# Shaping a minibinder for a phage tail fibre domain

Our target was a phage tail fibre protein N-terminal domain-containing protein. The site lay mostly along its strands, where hydrophobic and charged side chains sat close together.

The target sequence, possibly one domain of the protein, was: MADQILTITTAYAREQMARARAEGSTLTKVVKMAFGSGGVDTEGKPLPLDGTEQALKAELLQKDISSFEFIAPATIRYVCSLAEAELAGKTINELALIDSAGKLTAIRTMTNKIKDADMEFIFEIDDIY

We began with this 63-residue minibinder: DYKFTIDGIEVPPVGKDKWAFVTFFDENGNEHTLSFKVNGMSIKEILKKAREEIQKFLEALAQ

The two are predicted to dock like this:
């Protein structure tokens, strides 16, 4: 089986970049990470993504980005954490980057992470241009 | 350095020691989980430690 790309830049984000370059429109800023529970198949395998996604399959929470870092000239690593009480009792298996207009700019699926009330989770998304 | 993708880090509360568990995929798509102590560490320090531990693990695996 061929491996799937776990993180993908959305068609919306790619279109926005193209319009910004051609028309001089303003590029929106990534401001939040979204967390969801619809990102795996019945066997718990992360679902493949094609970039046309406009929403997580089962969004649970959006939270402000904790930090970001350029790890390469065209790659930004975004970090967001969930506090002990946040999403307690939920399973998390999909993430997205959310811009200031509320749109998804990047999306990732992952294996099931069962969030208990007594643990903190830390997640990353590498946004590759 | 070896290539990998961090899937997520879980930091349960502890009594004496605080441990983090990092799940990551190596470049062949294989999933691994490692644990390491994180007492008194910030999120930034935990992420740095996670990458160091992953590199050591992958280096040892290759030998």
């Amino acid at each position: 089986m061929a491996d799937q790309i776990l993180t993908i830049t959305t068609a919306y984000a790619r279109e926005q970049m193209a319009r910004a370059r051609a028309e001089g429109s303003t590029l929106t800023k990534v401001v939040k990470m979204a967390f969801g529970s619809g990102g795996v198949d019945t066997e718990g395998k992360p679902l493949p993504l094609d970039g046309t996604e406009q929403a997580l399959k089962a969004e649970l929470l959006q939270k402000d980005i904790s930090s970001f870092e350029f790890i390469a000239p065209a790659t930004i690593r975004y970090v967001c954490s969930l506090a002990e009480a946040e999403l307690a009792g939920k399973t998390i298996n999909e993430l997205a980057l959310i811009d200031s207009a509320g749109k998804l700019t990047a999306i990732r699926t992952m294996t099931n992470k069962i969030k208990d009330a007594d643990m903190e989770f830390i997640f990353e998304i590498d946004d590759i241009y | 350095d070896y290539k990998f993708t961090i899937d997520g880090i879980e930091v349960p509360p502890v009594g004496k020691d605080k441990w983090a568990f990092v799940t990551f995929f190596d470049e062949n798509g294989n999933e691994h989980t490692l644990s390491f102590k994180v007492n008194g560490m910030s999120i930034k320090e935990i992420l740095k430690k996670a990458r160091e531990e992953i590199q050591k693990f992958l280096e040892a695996l290759a030998q």

The binder's first strand paired with the target's backbone at Glu120 and Ile122, while its helix lay against target Arg77, Val79, Ile122 and Glu124. Every structure and effect on binding here was computed, not measured. Each mutant was built from, and compared with, the best design so far, the current lead.

## T23Q, I46F, L47M and R51L

Swapping in T23Q, I46F, L47M and R51L left a far weaker predicted binder. Binder Thr23 had no stable contact, but Ile46 and Leu47 had touched target Ile122, and Arg51 had formed a salt bridge with target Glu124. The mutant could not be placed reliably, and no single mutation could be blamed.

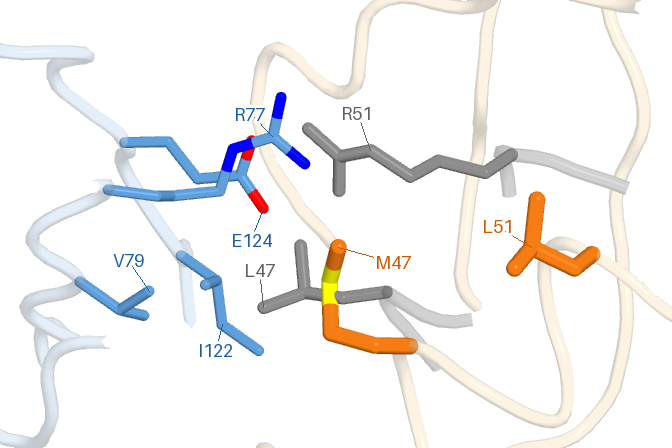
L47M and R51L near target Arg77, Val79, Ile122 and Glu124, with old side chains gray, new ones orange and target residues blue. Only one of the repeated predictions is pictured each time, with dashes for its possible hydrogen bonds; a bond that most other predictions lack is treated as absent in the text.

## G8H

In the G8H mutant, the binder's modelled hold was stronger. Glycine in the first strand had only grazed target Ile122 and Phe123, whereas histidine rested against Lys113, Phe121 and Phe123. A side chain probably covered aromatic surface that glycine left bare. This became the current lead.

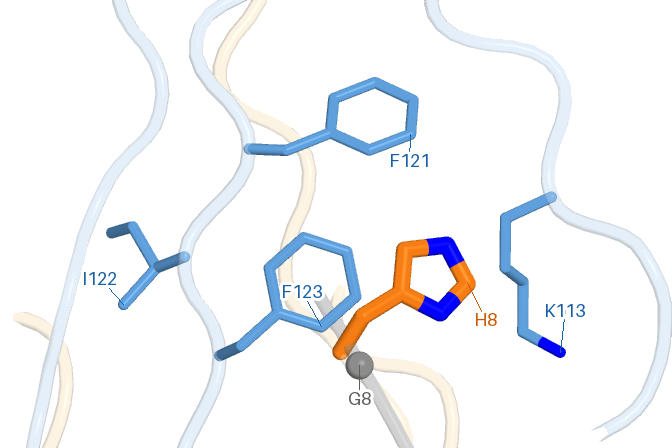
G8H beside target Lys113, Phe121, Ile122 and Phe123.

## I6V, D7M, E10D and V11I

With I6V, D7M, E10D and V11I, predicted affinity declined sharply. Binder Asp7 had been paired with target Lys113; uncharged methionine met Glu124 instead. The binder shifted, and although its Glu31 picked up Lys113, its Ile9 stopped packing against target Ile122. The new contacts apparently did not compensate.

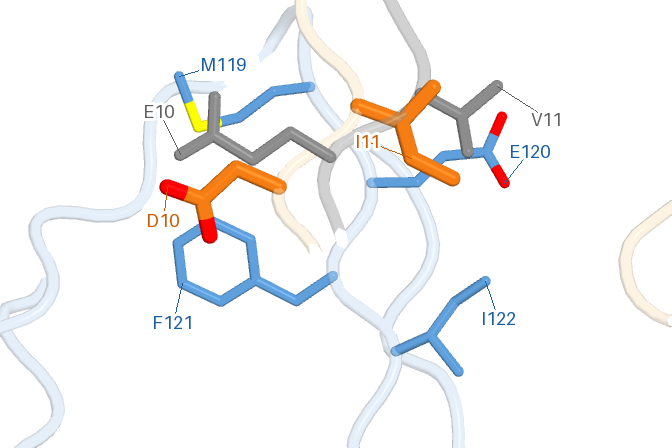
V11I and E10D near target Met119, Glu120, Phe121 and Ile122.

## H8R, P12K, I46F and L47E

Introducing H8R, P12K, I46F and L47E gave a weaker predicted binder. Binder Arg8 lost histidine's contact with target Phe121 and sat near Lys113. Binder Glu47 lost leucine's contact with target Ile122 and sat near Glu124. Both brought like charges together, so repulsion may have contributed.

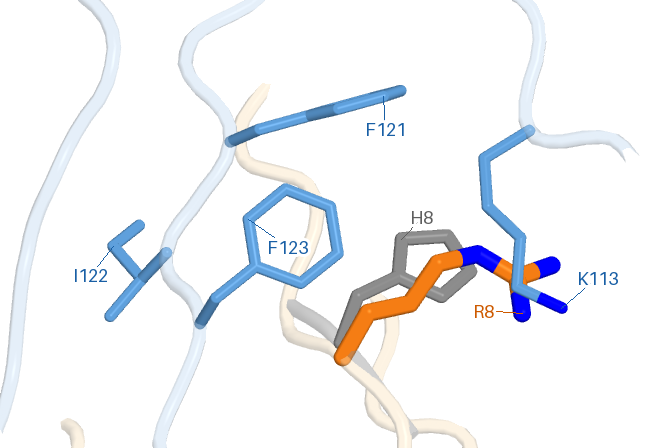
H8R beside target Lys113, Phe121 and Phe123.

## I6L

In the I6L mutant, the computed hold was far weaker. Leucine still touched target Glu124, but the binder moved, gaining contacts with the target's Arg108 and N-terminus. Binder Ile9 and Ile43 lost their packing against target Ile122, and binder Pro13 left Asp118. Isoleucine's branching close to the backbone, which suits strands, may have helped seat the binder.

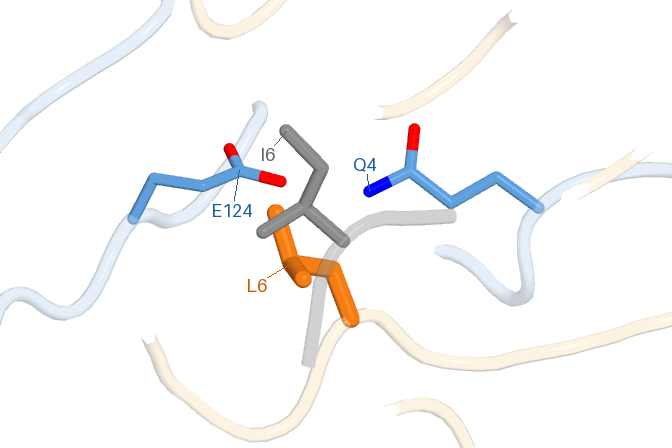
I6L near target Gln4 and Glu124.

## L47A

For L47A, predicted affinity fell steeply. Leucine had reached from the helix to target Val79 and Ile122; with alanine, no dependable arrangement emerged. A methyl group was probably too short to cover that hydrophobic patch.

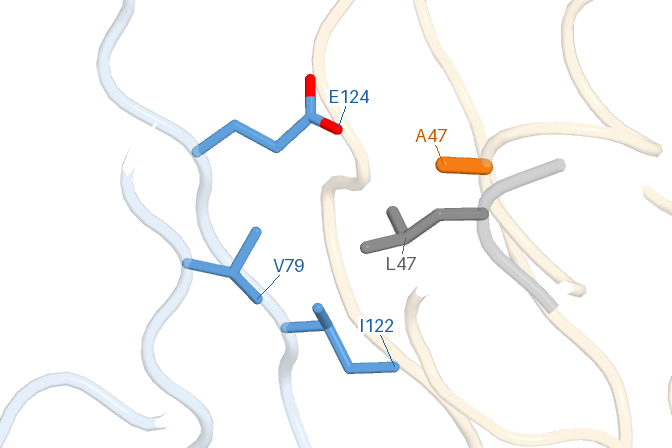
L47A laid onto the current lead's pose, near target Val79, Ile122 and Glu124.

## I43M

Swapping in I43M left a much weaker binder in the prediction. Isoleucine in the helix had rested on target Ile122, and the mutant's placement was uncertain. Methionine is also hydrophobic, so shape seemed to matter here.

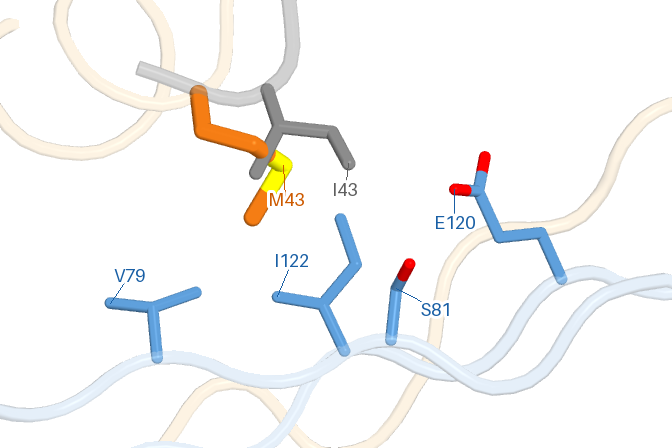
I43M laid onto the current lead's pose, near target Val79, Ser81, Glu120 and Ile122.

## T5I, I6V, E10D and I46R

With T5I, I6V, E10D and I46R, the modelled hold was far weaker. The binder shifted, its Val6 only brushed target Glu124, and its shorter Asp10 lost target Met119. Binder Arg46 and Lys18 gained salt bridges to target Glu120, but added charge pairs were evidently not enough.

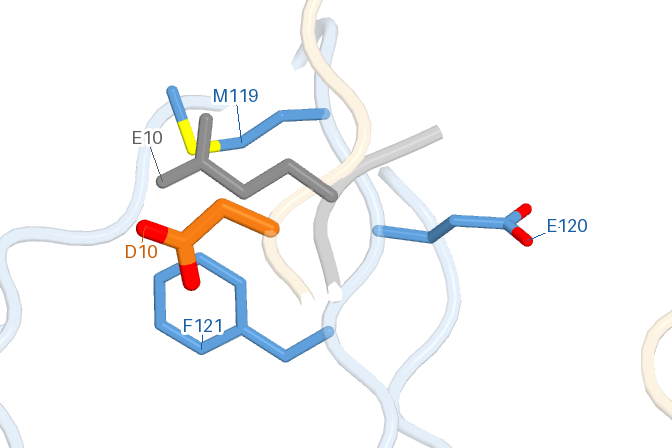
E10D beside target Met119, Glu120 and Phe121.

## E10N, P13K, I43K and R51N

For E10N, P13K, I43K and R51N, expected affinity declined greatly. Binder positions 43 and 47 both lost target Ile122, with Lys43 pairing with target Glu120 instead. Binder Asn51 hydrogen-bonded to target Arg77 but lacked the bridge to Glu124. The helix had plausibly lost its main anchors.

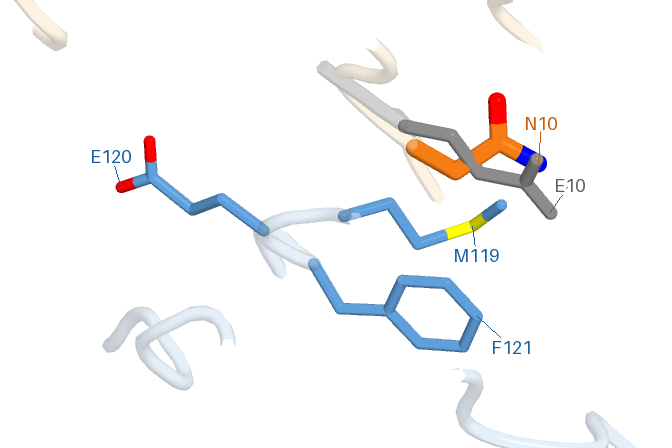
E10N beside target Met119, Glu120 and Phe121.

## D7A, E10R, V11L and L47Y

Introducing D7A, E10R, V11L and L47Y produced a far weaker predicted binder. Alanine removed the charge that had paired with target Lys113, and tyrosine added bulk where leucine had met target Val79 and Ile122. Without a trustworthy structure, the cause stayed open.

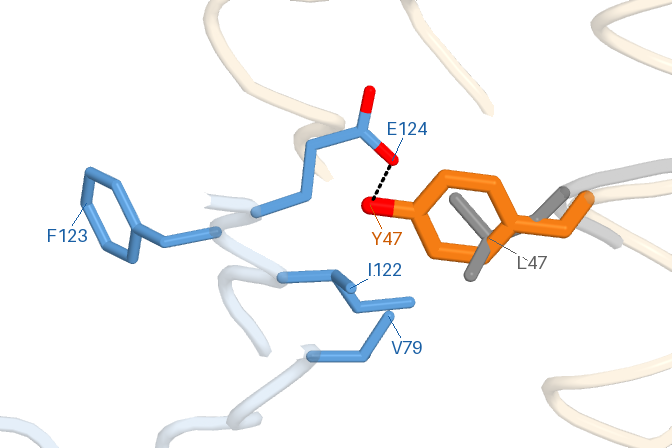
L47Y near target Val79, Ile122, Phe123 and Glu124.

## V11F

In the V11F mutant, the predicted hold was essentially unchanged. Phenylalanine kept the backbone hydrogen bond to target Glu120 and added packing there and at Ile122. Binder His8, Ile9 and Pro12 each lost some packing, perhaps cancelling the gain. The current lead kept valine.

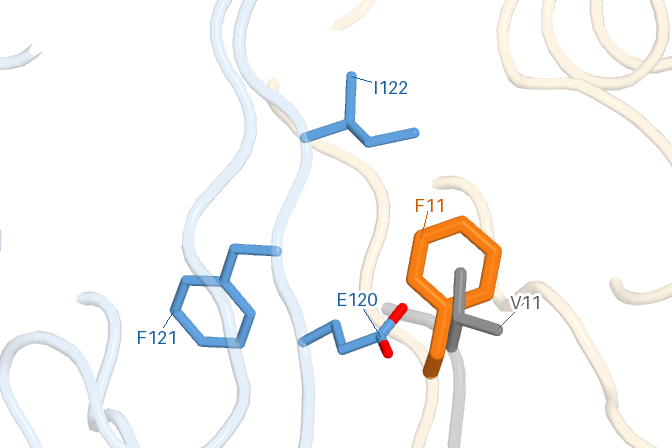
V11F beside target Glu120, Phe121 and Ile122.

## R51Q

For R51Q, computed affinity dropped sharply. Arginine had bridged to target Glu124 despite lying against the positive Arg77, and the glutamine mutant found no convincing placement. That salt bridge probably outweighed the nearby repulsion.

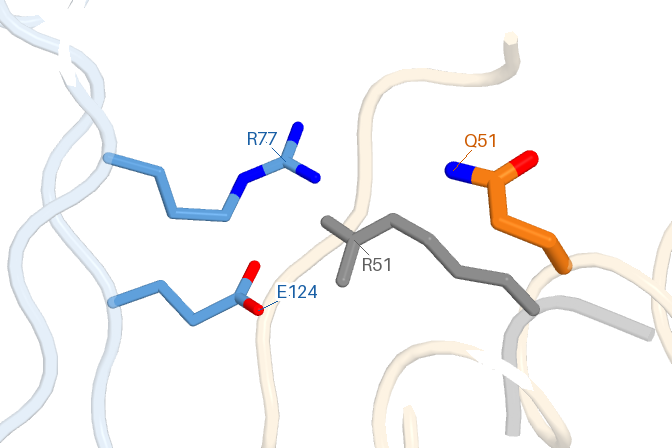
R51Q laid onto the current lead's pose, near target Arg77 and Glu124.

## L47F

Swapping in L47F left a far weaker modelled binder. Phenylalanine retained target Val79 and Ile122 and also touched Glu124, so the contacts did not explain the loss. Taken with alanine, it suggested a position suited to leucine's size and shape.

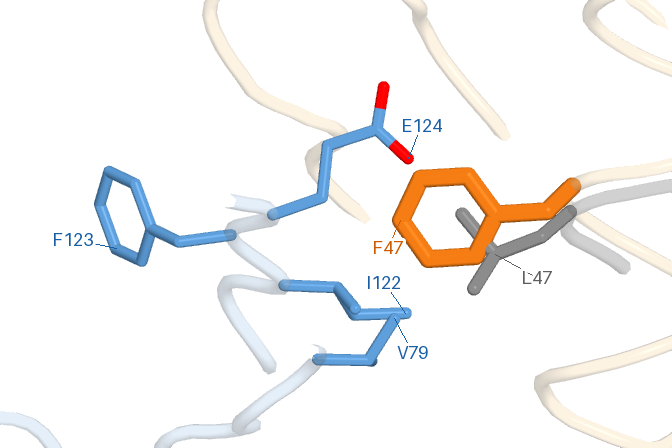
L47F near target Val79, Ile122, Phe123 and Glu124.

## T5S

In the T5S mutant, the predicted hold was far stronger. Threonine in the first strand had made no lasting contact, while serine touched target Ile5. Elsewhere, binder Lys18 bridged to target Glu84 and binder Val11 settled against Glu120, though binder His8 lost Phe121. Removing a methyl group may have allowed a closer fit. This became the current lead, carrying G8H and T5S.

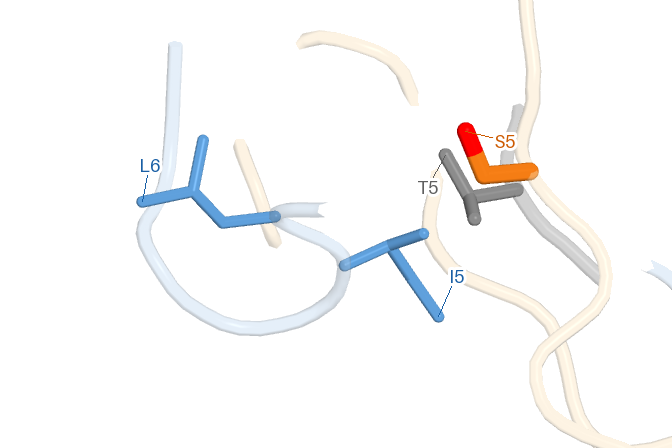
T5S beside target Ile5 and Leu6.

## H8I

For H8I, predicted affinity held about steady. Isoleucine kept histidine's contacts with target Lys113 and Phe123 and regained Phe121, while binder Glu10 lost target Met119. Either side chain seemed able to cover this patch, and the current lead stayed as it was.

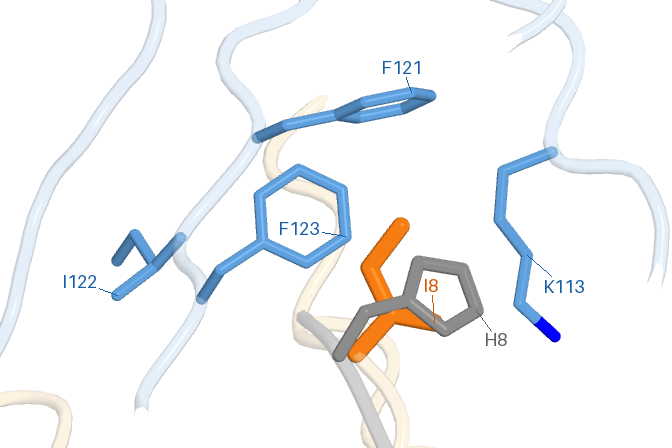
H8I beside target Lys113, Phe121 and Phe123.

## H8I, E10M, P12V and F57K

Introducing H8I, E10M, P12V and F57K gave a stronger predicted binder. Binder Ile8 again reached target Phe121, and Met10 lay against target Lys113 and Phe121, where glutamate had met Met119 and Phe121. Binder Val12 only skimmed Met119, and position 57 still had no stable contact. Methionine may have suited the aromatic ring and lysine's hydrocarbon stem, but it was never tested alone. All four mutations entered the current lead.

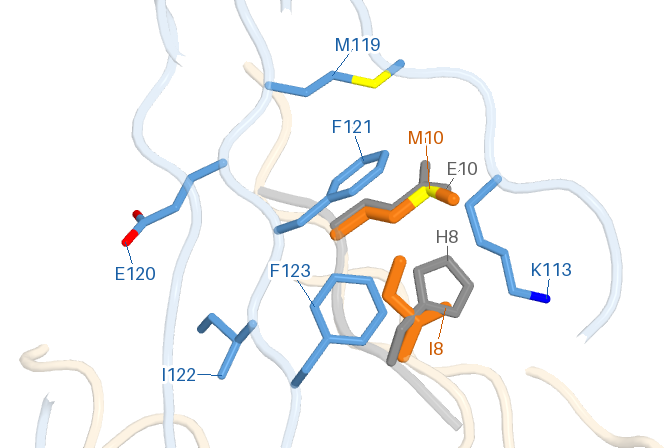
H8I and E10M near target Lys113, Met119, Phe121 and Phe123.

## D7E, I9K, F25L and I43V

With D7E, I9K, F25L and I43V, the modelled hold was far weaker. Binder Glu7 kept the bridge to target Lys113, and binder Lys9 added one to Glu124. However, binder Met10 lost target Lys113, and binder Lys18 lost Glu84. Those losses, or placing lysine against the target's hydrophobic Ile122, may have been costly.

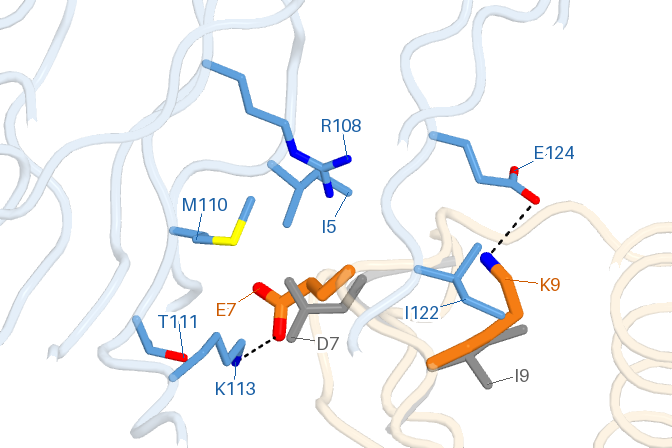
D7E and I9K near target Arg108, Lys113, Ile122 and Glu124.

## T5S, G8I, E10M, P12V and F57K together

The best design carried these five changes from the start and was predicted to bind far more strongly than the starting design.

Its sequence was: DYKFSIDIIMVVPVGKDKWAFVTFFDENGNEHTLSFKVNGMSIKEILKKAREEIQKKLEALAQ

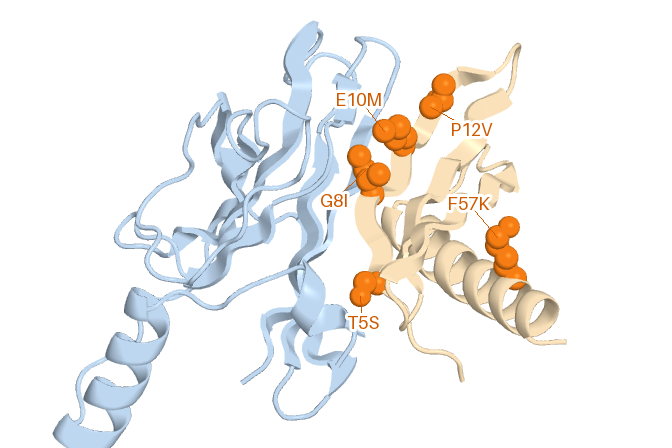
The final complex, with the target pale blue, the binder pale orange and side chains changed from the start as orange spheres.

So what did this target want? The predictions favored a binder strand whose positions 9 and 11 paired with the backbone of target Ile122 and Glu120. Along it, they favored small Ser5, Ile6, and histidine or isoleucine at position 8 against target Lys113 and Phe123, with Met10 as part of a successful combination. On the binder's helix, they favored aliphatic Ile43, Ile46 and Leu47 around target Ile122. Salt bridges bordered this core, joining binder Asp7, Lys18 and Arg51 to target Lys113, Glu84 and Glu124, respectively.

The predictions argued against resizing binder Leu47, neutralizing Arg51, or assuming that similar side chains could replace Ile6 and Ile43. Mutants that gained salt bridges while giving up packing on target Ile122 never came out ahead.